# Reading a minibinder interface, mutation by mutation

An arginine projects from a loop of the target, offering both a positive charge and a long side chain to pack against. The target is a putative gamma-glutamylcyclotransferase from Microbacteriaceae, or possibly one domain of it. A 74-residue minibinder meets it with its first and third helices.

Target sequence: MSRWAHDDQRPLFAYGSLQFPMVHNAVLGRRAEIVRAQVSDWVPVRLSNRPFPALVSRSGAVTEGILFLDLSVDERSAMDEFEGPFYDLVGVRTIEGVDAVTYAANTTAPLSHVDEDHTRLVKWSPETFIRGDLPDYESRLVSWLAS

Starting binder: MTLEELQDKMFDILKEIKKTSSDEEIEKGKERLKNILEEFIEEHKDDEEMQELAKLIFEPYVNVIDKYMALKNQ

In silico complex, binder last:
Amino acid sequence: MSRWAHDDQRPLFAYGSLQFPMVHNAVLGRRAEIVRAQVSDWVPVRLSNRPFPALVSRSGAVTEGILFLDLSVDERSAMDEFEGPFYDLVGVRTIEGVDAVTYAANTTAPLSHVDEDHTRLVKWSPETFIRGDLPDYESRLVSWLAS
Amino acid sequence: MTLEELQDKMFDILKEIKKTSSDEEIEKGKERLKNILEEFIEEHKDDEEMQELAKLIFEPYVNVIDKYMALKNQ
């Protein structure tokens, strides 16, 4: 089931692996129109046993990412399938003043914590993705070149 | 230059490769990737971690070109 409202046309804010051209080209089969953006009061957190993040509420935080401005209905479905079950699609307003949507952690997301005695979450970073996961997208990008 | 900008520049090389059937121009793409990496490394010559991350980004892009050339020339 799609998480997108039937007639939703808001841009998608991406803060995790979709920021990487190697990833979003694999999902979309093309380079989408994107711009840099920031959202306040959200932070990306690492999921337990997974290399990708989920966005959670955090007063005072600022998270950088990108907006996908021109996704078609079919491309929105592709994004929805790519993100999987740990996210709800929620409305956000960027610092730049754009009304957008983003995939934020839902109640089933297995958020990583620093230690047993603290509720502090493990932040996700682009560095950890580069070190461990970027090569997994090579074959998708070869397919994109050949198309 | 940031790591994000590095990746954007390297992806732009792949966009140019997608537009050509010339094996020579595709091979030149690998040289262009290397030149971008060398520029980044020089800018960050006192930051070994940043240099390492840049190399980790570079390697998949070269591998993609090599795999694409192998596929194209079967």
């Amino acid at each position: 089931m799609s998480r997108w409202a039937h007639d939703d046309q808001r841009p998608l804010f991406a803060y995790g692996s979709l920021q990487f051209p190697m990833v979003h080209n694999a999902v979309l089969g093309r380079r989408a129109e994107i711009v840099r953006a920031q959202v306040s009061d959200w932070v990306p957190v690492r999921l337990s046993n997974r290399p990708f993040p989920a966005l959670v509420s955090r007063s005072g935080a600022v998270t950088e990412g990108i907006l996908f401005l021109d996704l078609s209905v079919d491309e929105r479905s592709a994004m929805d399938e790519f993100e999987g079950p740990f996210y709800d699609l929620v409305g956000v307003r960027t610092i730049e003043g754009v009304d957008a949507v983003t995939y934020a952690a839902n109640t089933t997301a297995p958020l990583s914590h620093v230690d047993e005695d603290h509720t502090r979450l493990v932040k996700w970073s682009p560095e950890t993705f580069i070190r461990g996961d970027l090569p997994d997208y090579e074959s998708r990008l070869v397919s994109w070149l050949a198309s | 230059m940031t790591l994000e900008e590095l990746q954007d520049k390297m992806f732009d090389i792949l966009k140019e490769i997608k537009k050509t059937s010339s094996d020579e121009e595709i091979e030149k793409g690998k040289e262009r990737l290397k030149n971008i990496l060398e520029e980044f490394i020089e800018e960050h010559k006192d930051d070994e971690e940043m240099q390492e991350l840049a190399k980790l980004i570079f390697e998949p892009y070269v591998n993609v070109i090599d795999k694409y050339m192998a596929l194209k020339n079967q």

Every structure here, and every verdict on binding, is computed rather than measured. All mutations are in the binder, and each variant is built on and compared with the current lead, the best design so far.

## 1. Position 8

If p.Asp8Ala were made, would binding suffer?

Prediction: Yes, severely. Asp8, on binder helix 1, forms a salt bridge with that loop arginine, target Arg31. With alanine, the binder cannot be placed with confidence, perhaps because a methyl group offers neither charge nor much packing surface.

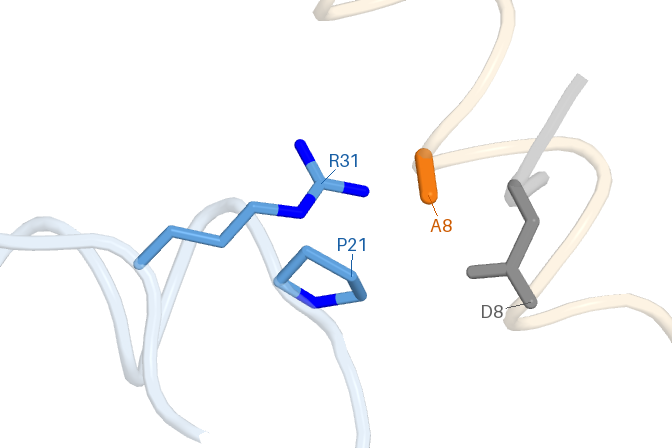
The p.Asp8Ala site near target Pro21 and Arg31, with the old side chain gray, the new one orange and target residues blue. Each close-up shows one of several predicted models, with close polar atoms joined by dashes; some don't hold up in repeat predictions, and the text doesn't count them.

## 2. Positions 8 and 15

Would p.Asp8Tyr with p.Lys15Glu disrupt binding?

Prediction: No, the pair enhances it. Tyr8 trades the salt bridge for packing against target Pro21 and Arg31. Further along helix 1, Lys15 puts a positive charge near Arg31, whereas Glu15 forms a salt bridge with it and still touches target Trp144. Either mutation could be responsible, and both enter the current lead.

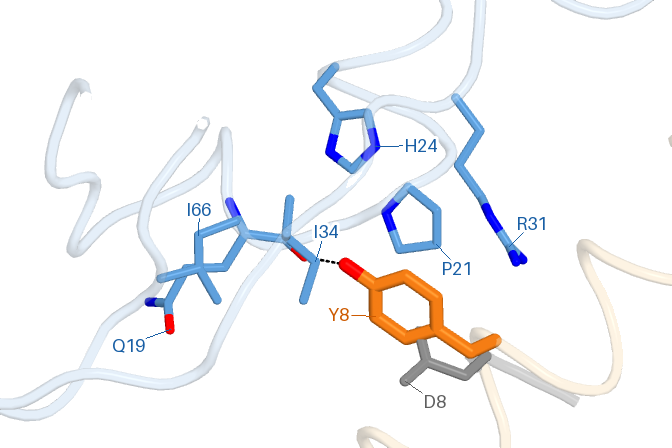
The p.Asp8Tyr site with target Gln19, Pro21, His24, Arg31 and Ile34.

## 3. Positions 11 and 60

Is p.Phe11Leu with p.Pro60His a gain or a loss?

Prediction: Seemingly a loss. Phe11, on helix 1, touches target Pro21, Asn25, Arg31, Leu141 and Trp144; leucine keeps only Asn25. On helix 3, His60 hydrogen-bonds to target Glu138 where proline packs against it. Binder Gln7 also loses target Phe20. The two mutations cannot be judged separately here.

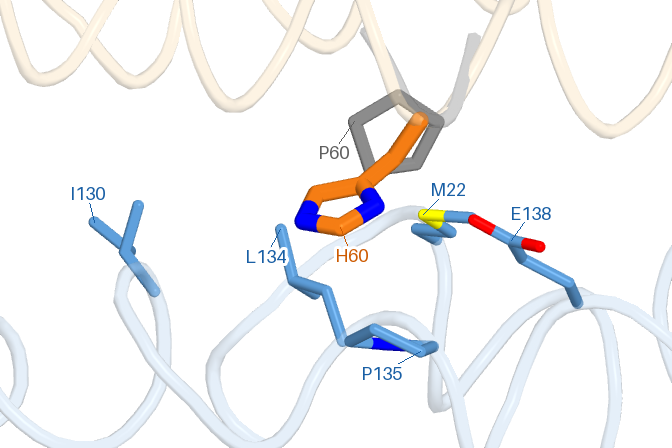
The p.Pro60His site with target Met22, Leu134, Pro135 and Glu138.

## 4. Position 11

If p.Phe11Tyr were made, would binding suffer?

Prediction: No, it would hold about steady. Tyrosine adds a hydrogen bond to target Asn25 but gives up Leu141 and Trp144, so polar gain may offset hydrophobic loss. The current lead keeps phenylalanine.

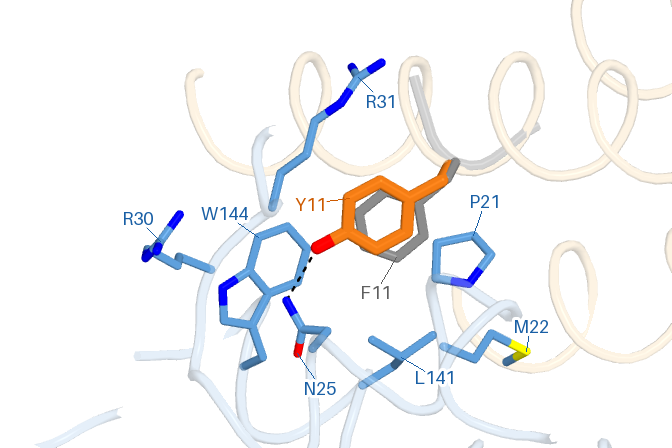
The p.Phe11Tyr site with target Pro21, Asn25, Arg31, Leu141 and Trp144.

## 5. Position 64

Would p.Val64Tyr disrupt binding?

Prediction: Yes, badly. Val64, on helix 3, nestles against target Glu138, Leu141 and Val142. The variant yields no reliable arrangement of the complex, suggesting that a large ring does not fit between these helices.

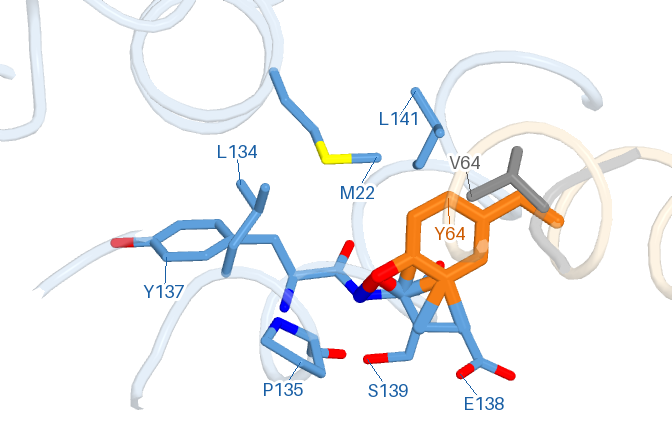
The p.Val64Tyr site with target Met22, Pro135, Glu138 and Leu141.

## 6. Position 11

Would you call p.Phe11Ser a gain or a loss?

Prediction: Seemingly neither; a wash. Serine only grazes target Pro21, Met22 and Asn25, and binder Glu15 loses its salt bridge to Arg31. The contacts do not explain this tolerance, but it warns that a well-connected residue need not be essential. Phe11 stays.

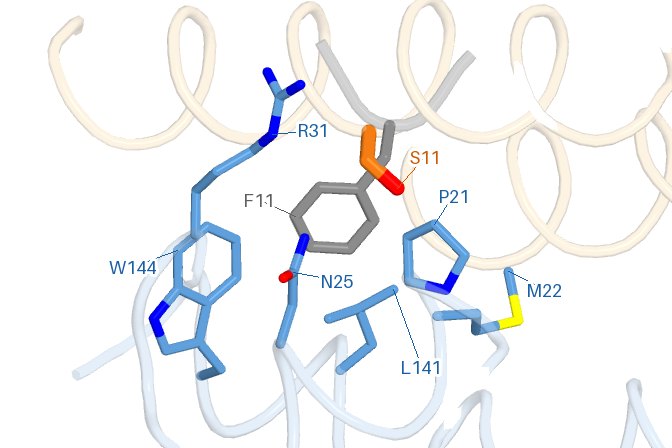
The p.Phe11Ser site with target Pro21, Met22, Asn25 and Trp144.

## 7. Position 68

If p.Tyr68Phe were made, would binding suffer?

Prediction: No, it would stay much the same. Both rings rest on target Leu145 and Ala146 from helix 3, so the hydroxyl appears dispensable. The current lead retains tyrosine.

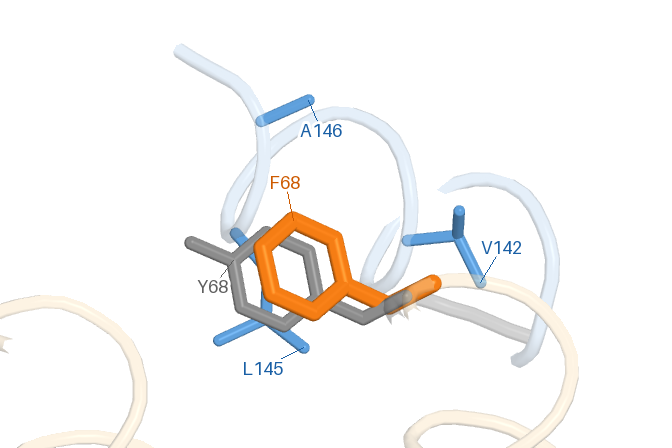
The p.Tyr68Phe site with target Val142, Leu145 and Ala146.

## 8. Position 18

Would p.Lys18Met disrupt binding?

Prediction: Yes, it weakens binding. Lys18, on helix 1, hydrogen-bonds to the backbone of target Trp144 and to Ser147, including its backbone. Methionine preserves the packing on Trp144 and Leu145 but has no amino group to donate those bonds, which probably accounts for the loss.

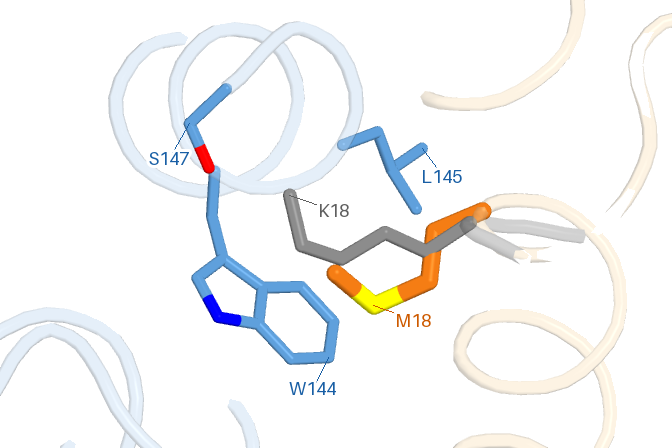
The p.Lys18Met site with target Trp144, Leu145 and Ser147.

## 9. Position 63

Is p.Asn63Thr a gain or a loss?

Prediction: Apparently neither. Threonine still touches target Glu138 from helix 3 but lacks asparagine's hydrogen bond to it. That bond may add little, since binder Lys67 also engages Glu138. Asn63 stays.

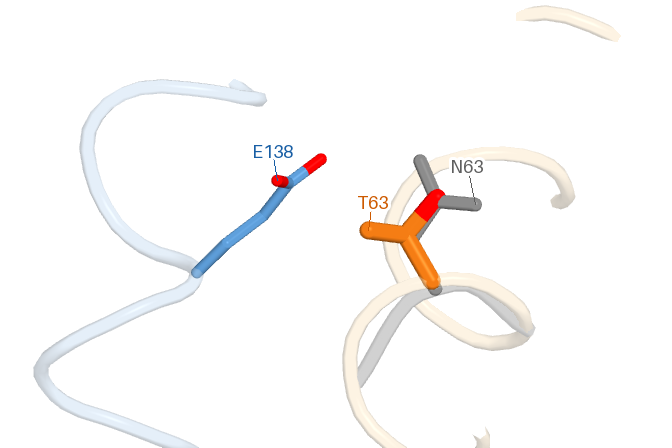
The p.Asn63Thr site with target Glu138.

## 10. Positions 53 and 60

If p.Leu53Lys and p.Pro60His were made together, would binding suffer?

Prediction: Yes, it would. Leu53, on helix 3, packs against target Glu127, Ile130 and Arg131; lysine forms a salt bridge with Glu127 but loses Arg131. His60 again hydrogen-bonds to Glu138, now leaving Leu134 and Pro135, and contacts along helix 1 shift too. Histidine here has accompanied two setbacks, though it is never tested alone.

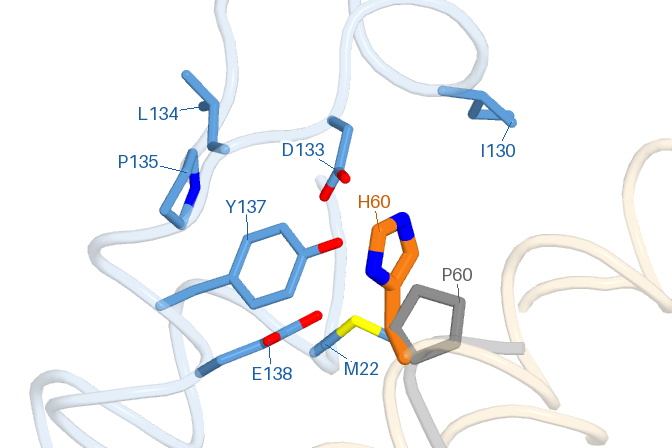
The p.Pro60His site with target Met22, Leu134, Pro135, Tyr137 and Glu138.

## 11. Positions 11 and 14

Would p.Phe11Met with p.Leu14Phe disrupt binding?

Prediction: Yes, severely. Met11 keeps only target Pro21 and Asn25. Phe14, a helical turn away, extends leucine's contact with target Leu145 to Leu141 and Trp144, while binder Pro60 loses Pro135. Since position 11 tolerates even serine, crowding at 14 is a plausible cause, but no variant isolates it.

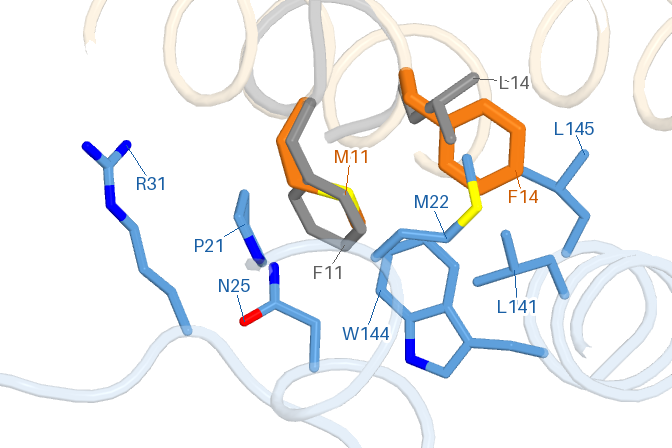
The p.Phe11Met and p.Leu14Phe sites with target Pro21, Asn25, Leu141, Trp144 and Leu145.

## 12. Position 7

Does p.Gln7His count as a gain or a loss?

Prediction: Seemingly a loss. On helix 1, histidine keeps glutamine's contacts with target Phe20 and Pro21 and adds Leu134, while binder Pro60 loses Pro135. The stiffer ring may nudge the interface, though the contacts offer no clear explanation.

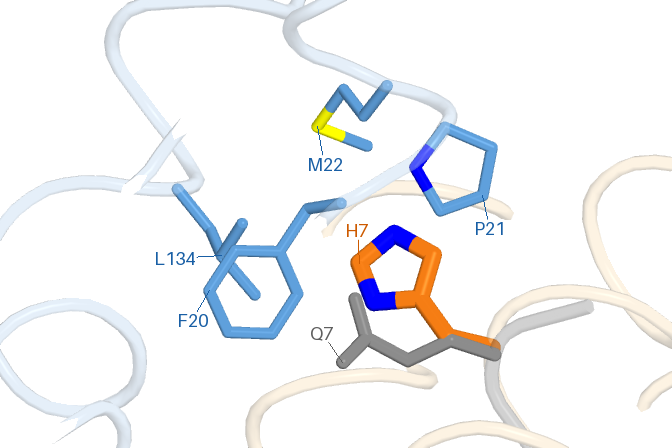
The p.Gln7His site with target Phe20, Pro21 and Leu134.

## 13. Positions 18 and 49

If p.Lys18Arg and p.Glu49Tyr were made together, would binding suffer?

Prediction: Yes, it would weaken. Arg18 preserves lysine's contacts except the bond to the target's Ser147 backbone. On helix 3, Tyr49 exchanges a salt bridge with target Arg131 for packing and a hydrogen bond with Glu127. Binder Glu15 and Glu52 also lose their bridges to Arg31 and Arg131, respectively. Lost charge pairing may be the cost, but neither mutation can be singled out.

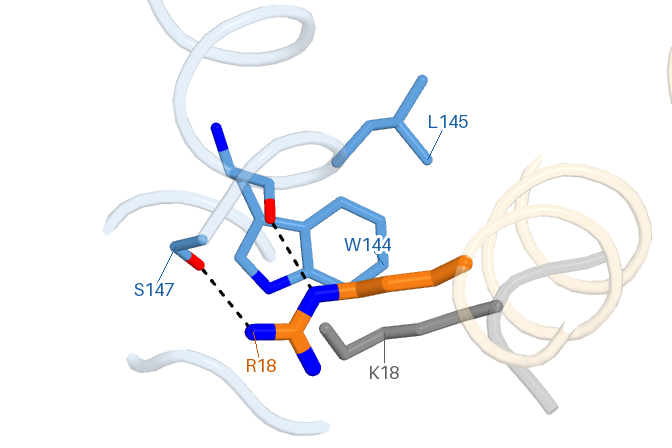
The p.Lys18Arg site with target Trp144, Leu145 and Ser147.

## 14. Position 4

Would p.Glu4Ile disrupt binding?

Prediction: No, it strengthens binding. Near the start of helix 1, Glu4 forms a salt bridge with target Arg36; isoleucine instead lies against Gln19 and Phe20. Covering an aromatic side chain may be worth more than a charge pair that water can compete for. This variant becomes the current lead.

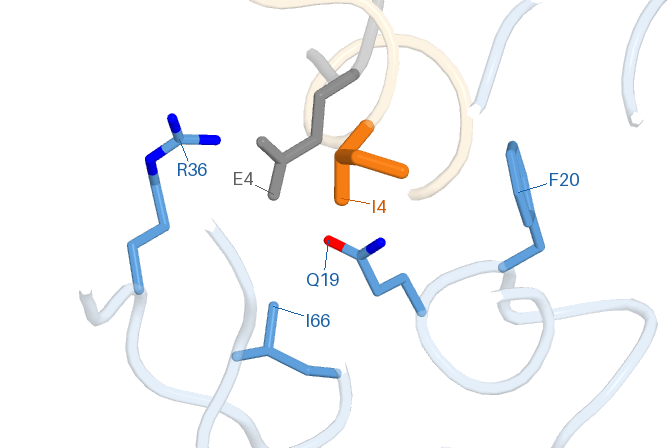
The p.Glu4Ile site with target Gln19, Phe20 and Arg36.

## 15. Position 57

In your view, is p.Ile57Thr a gain or a loss?

Prediction: Seemingly a gain. Ile57, on helix 3, packs against target Ile130, while threonine only brushes Ile130 and Leu134. Meanwhile binder Leu3 gains contact with Glu127 and Ile130, binder Glu49 is no longer close to the like-charged Glu127, and Ile4 loses Gln19. The smaller side chain may let the binder settle differently. Thr57 joins the current lead.

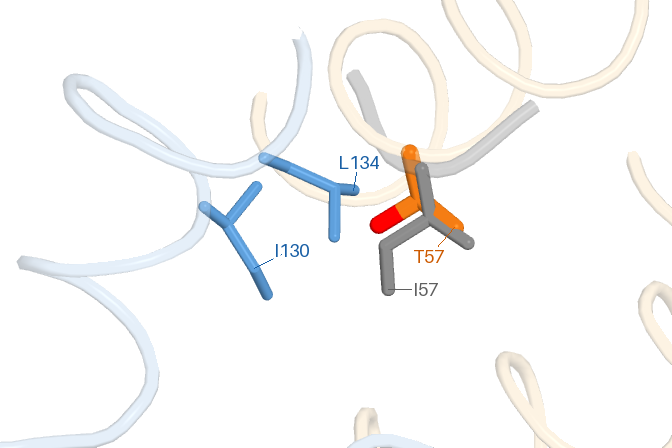
The p.Ile57Thr site with target Ile130 and Leu134.

## 16. Position 11

If p.Phe11Trp were made, would binding suffer?

Prediction: No, it would remain about level. Tryptophan touches the same target residues as phenylalanine, although binder Glu15 loses its hold on Arg31. Extra bulk brings no evident benefit, and Phe11 stays.

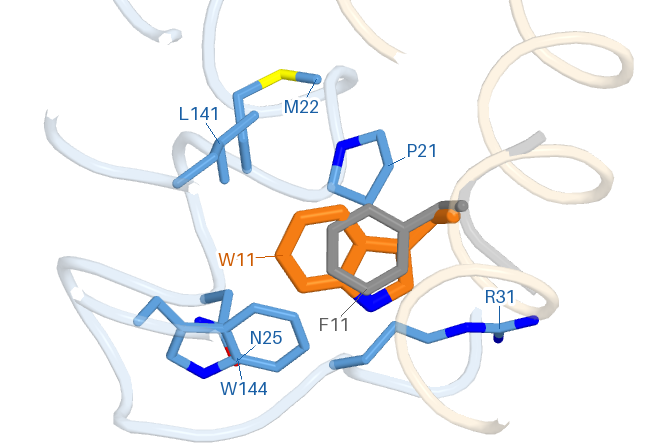
The p.Phe11Trp site with target Pro21, Met22, Asn25, Arg31, Leu141 and Trp144.

## 17. Position 60

Would p.Pro60Val disrupt binding?

Prediction: No, binding looks undisturbed. Valine reproduces proline's packing on target Leu134, Pro135 and Glu138, suggesting that a compact nonpolar side chain suffices. The current lead keeps proline.

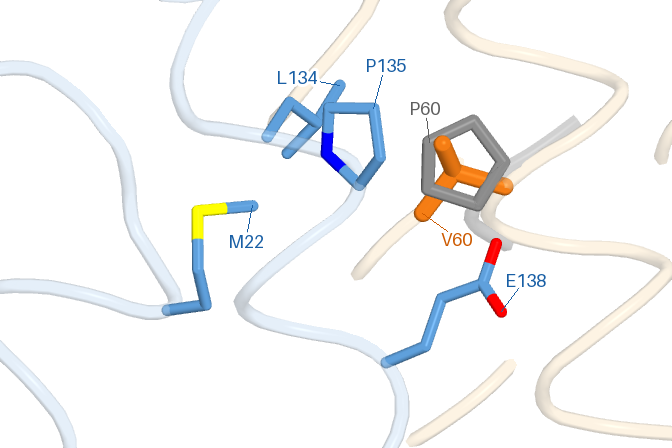
The p.Pro60Val site with target Leu134, Pro135 and Glu138.

## 18. Position 67

Is p.Lys67Thr a gain or a loss?

Prediction: Apparently a loss. Threonine still touches target Val142 from helix 3 but cannot replace lysine's salt bridge to Glu138. Other contacts shift as well, yet the missing charge is the simplest explanation.

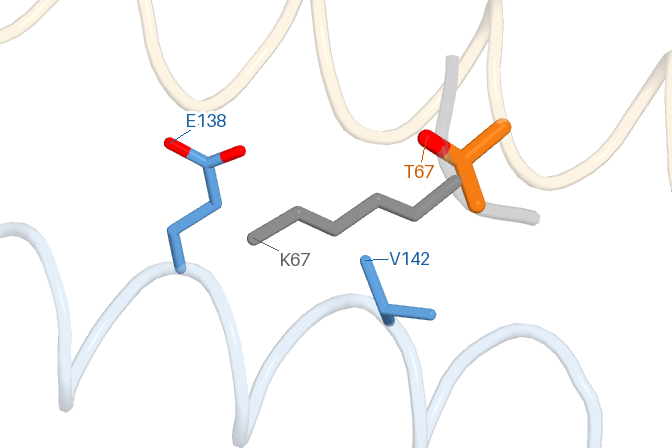
The p.Lys67Thr site with target Glu138 and Val142.

## What this target wants from a binder

The best design is variant 15, carrying p.Glu4Ile, p.Asp8Tyr, p.Lys15Glu and p.Ile57Thr. It is predicted to bind far better than the starting design, with a confidently modelled interface.

Final binder: MTLIELQYKMFDILEEIKKTSSDEEIEKGKERLKNILEEFIEEHKDDEEMQELAKLTFEPYVNVIDKYMALKNQ

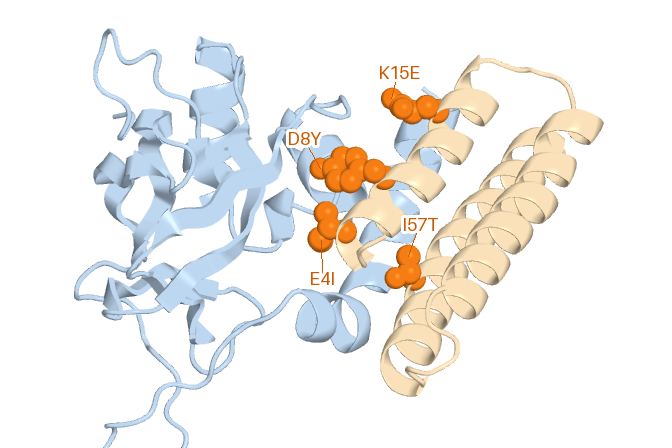
The final complex, with the target pale blue, the binder pale orange and side chains that differ from the start as orange spheres.

On binder helix 1, the predictions favor hydrophobic Ile4 against target Phe20, and aromatic Tyr8 together with acidic Glu15 around target Arg31. They also favor a hydrogen-bond donor, Lys18, beside target Trp144 and Ser147.

On helix 3, they favor small Thr57 near target Ile130, compact nonpolar residues at 60 and 64, and positive Lys67 opposite target Glu138. The best design also keeps Glu49, Glu52 and Leu53 around target Arg131, though none is tested alone. Position 11 accepts serine, tyrosine or tryptophan, 63 accepts threonine, and 68 accepts phenylalanine.

The predictions argue most strongly against alanine at 8, tyrosine at 64, and Met11 combined with Phe14. They also disfavor histidine at 7, methionine at 18, threonine at 67 and, less certainly, histidine at 60.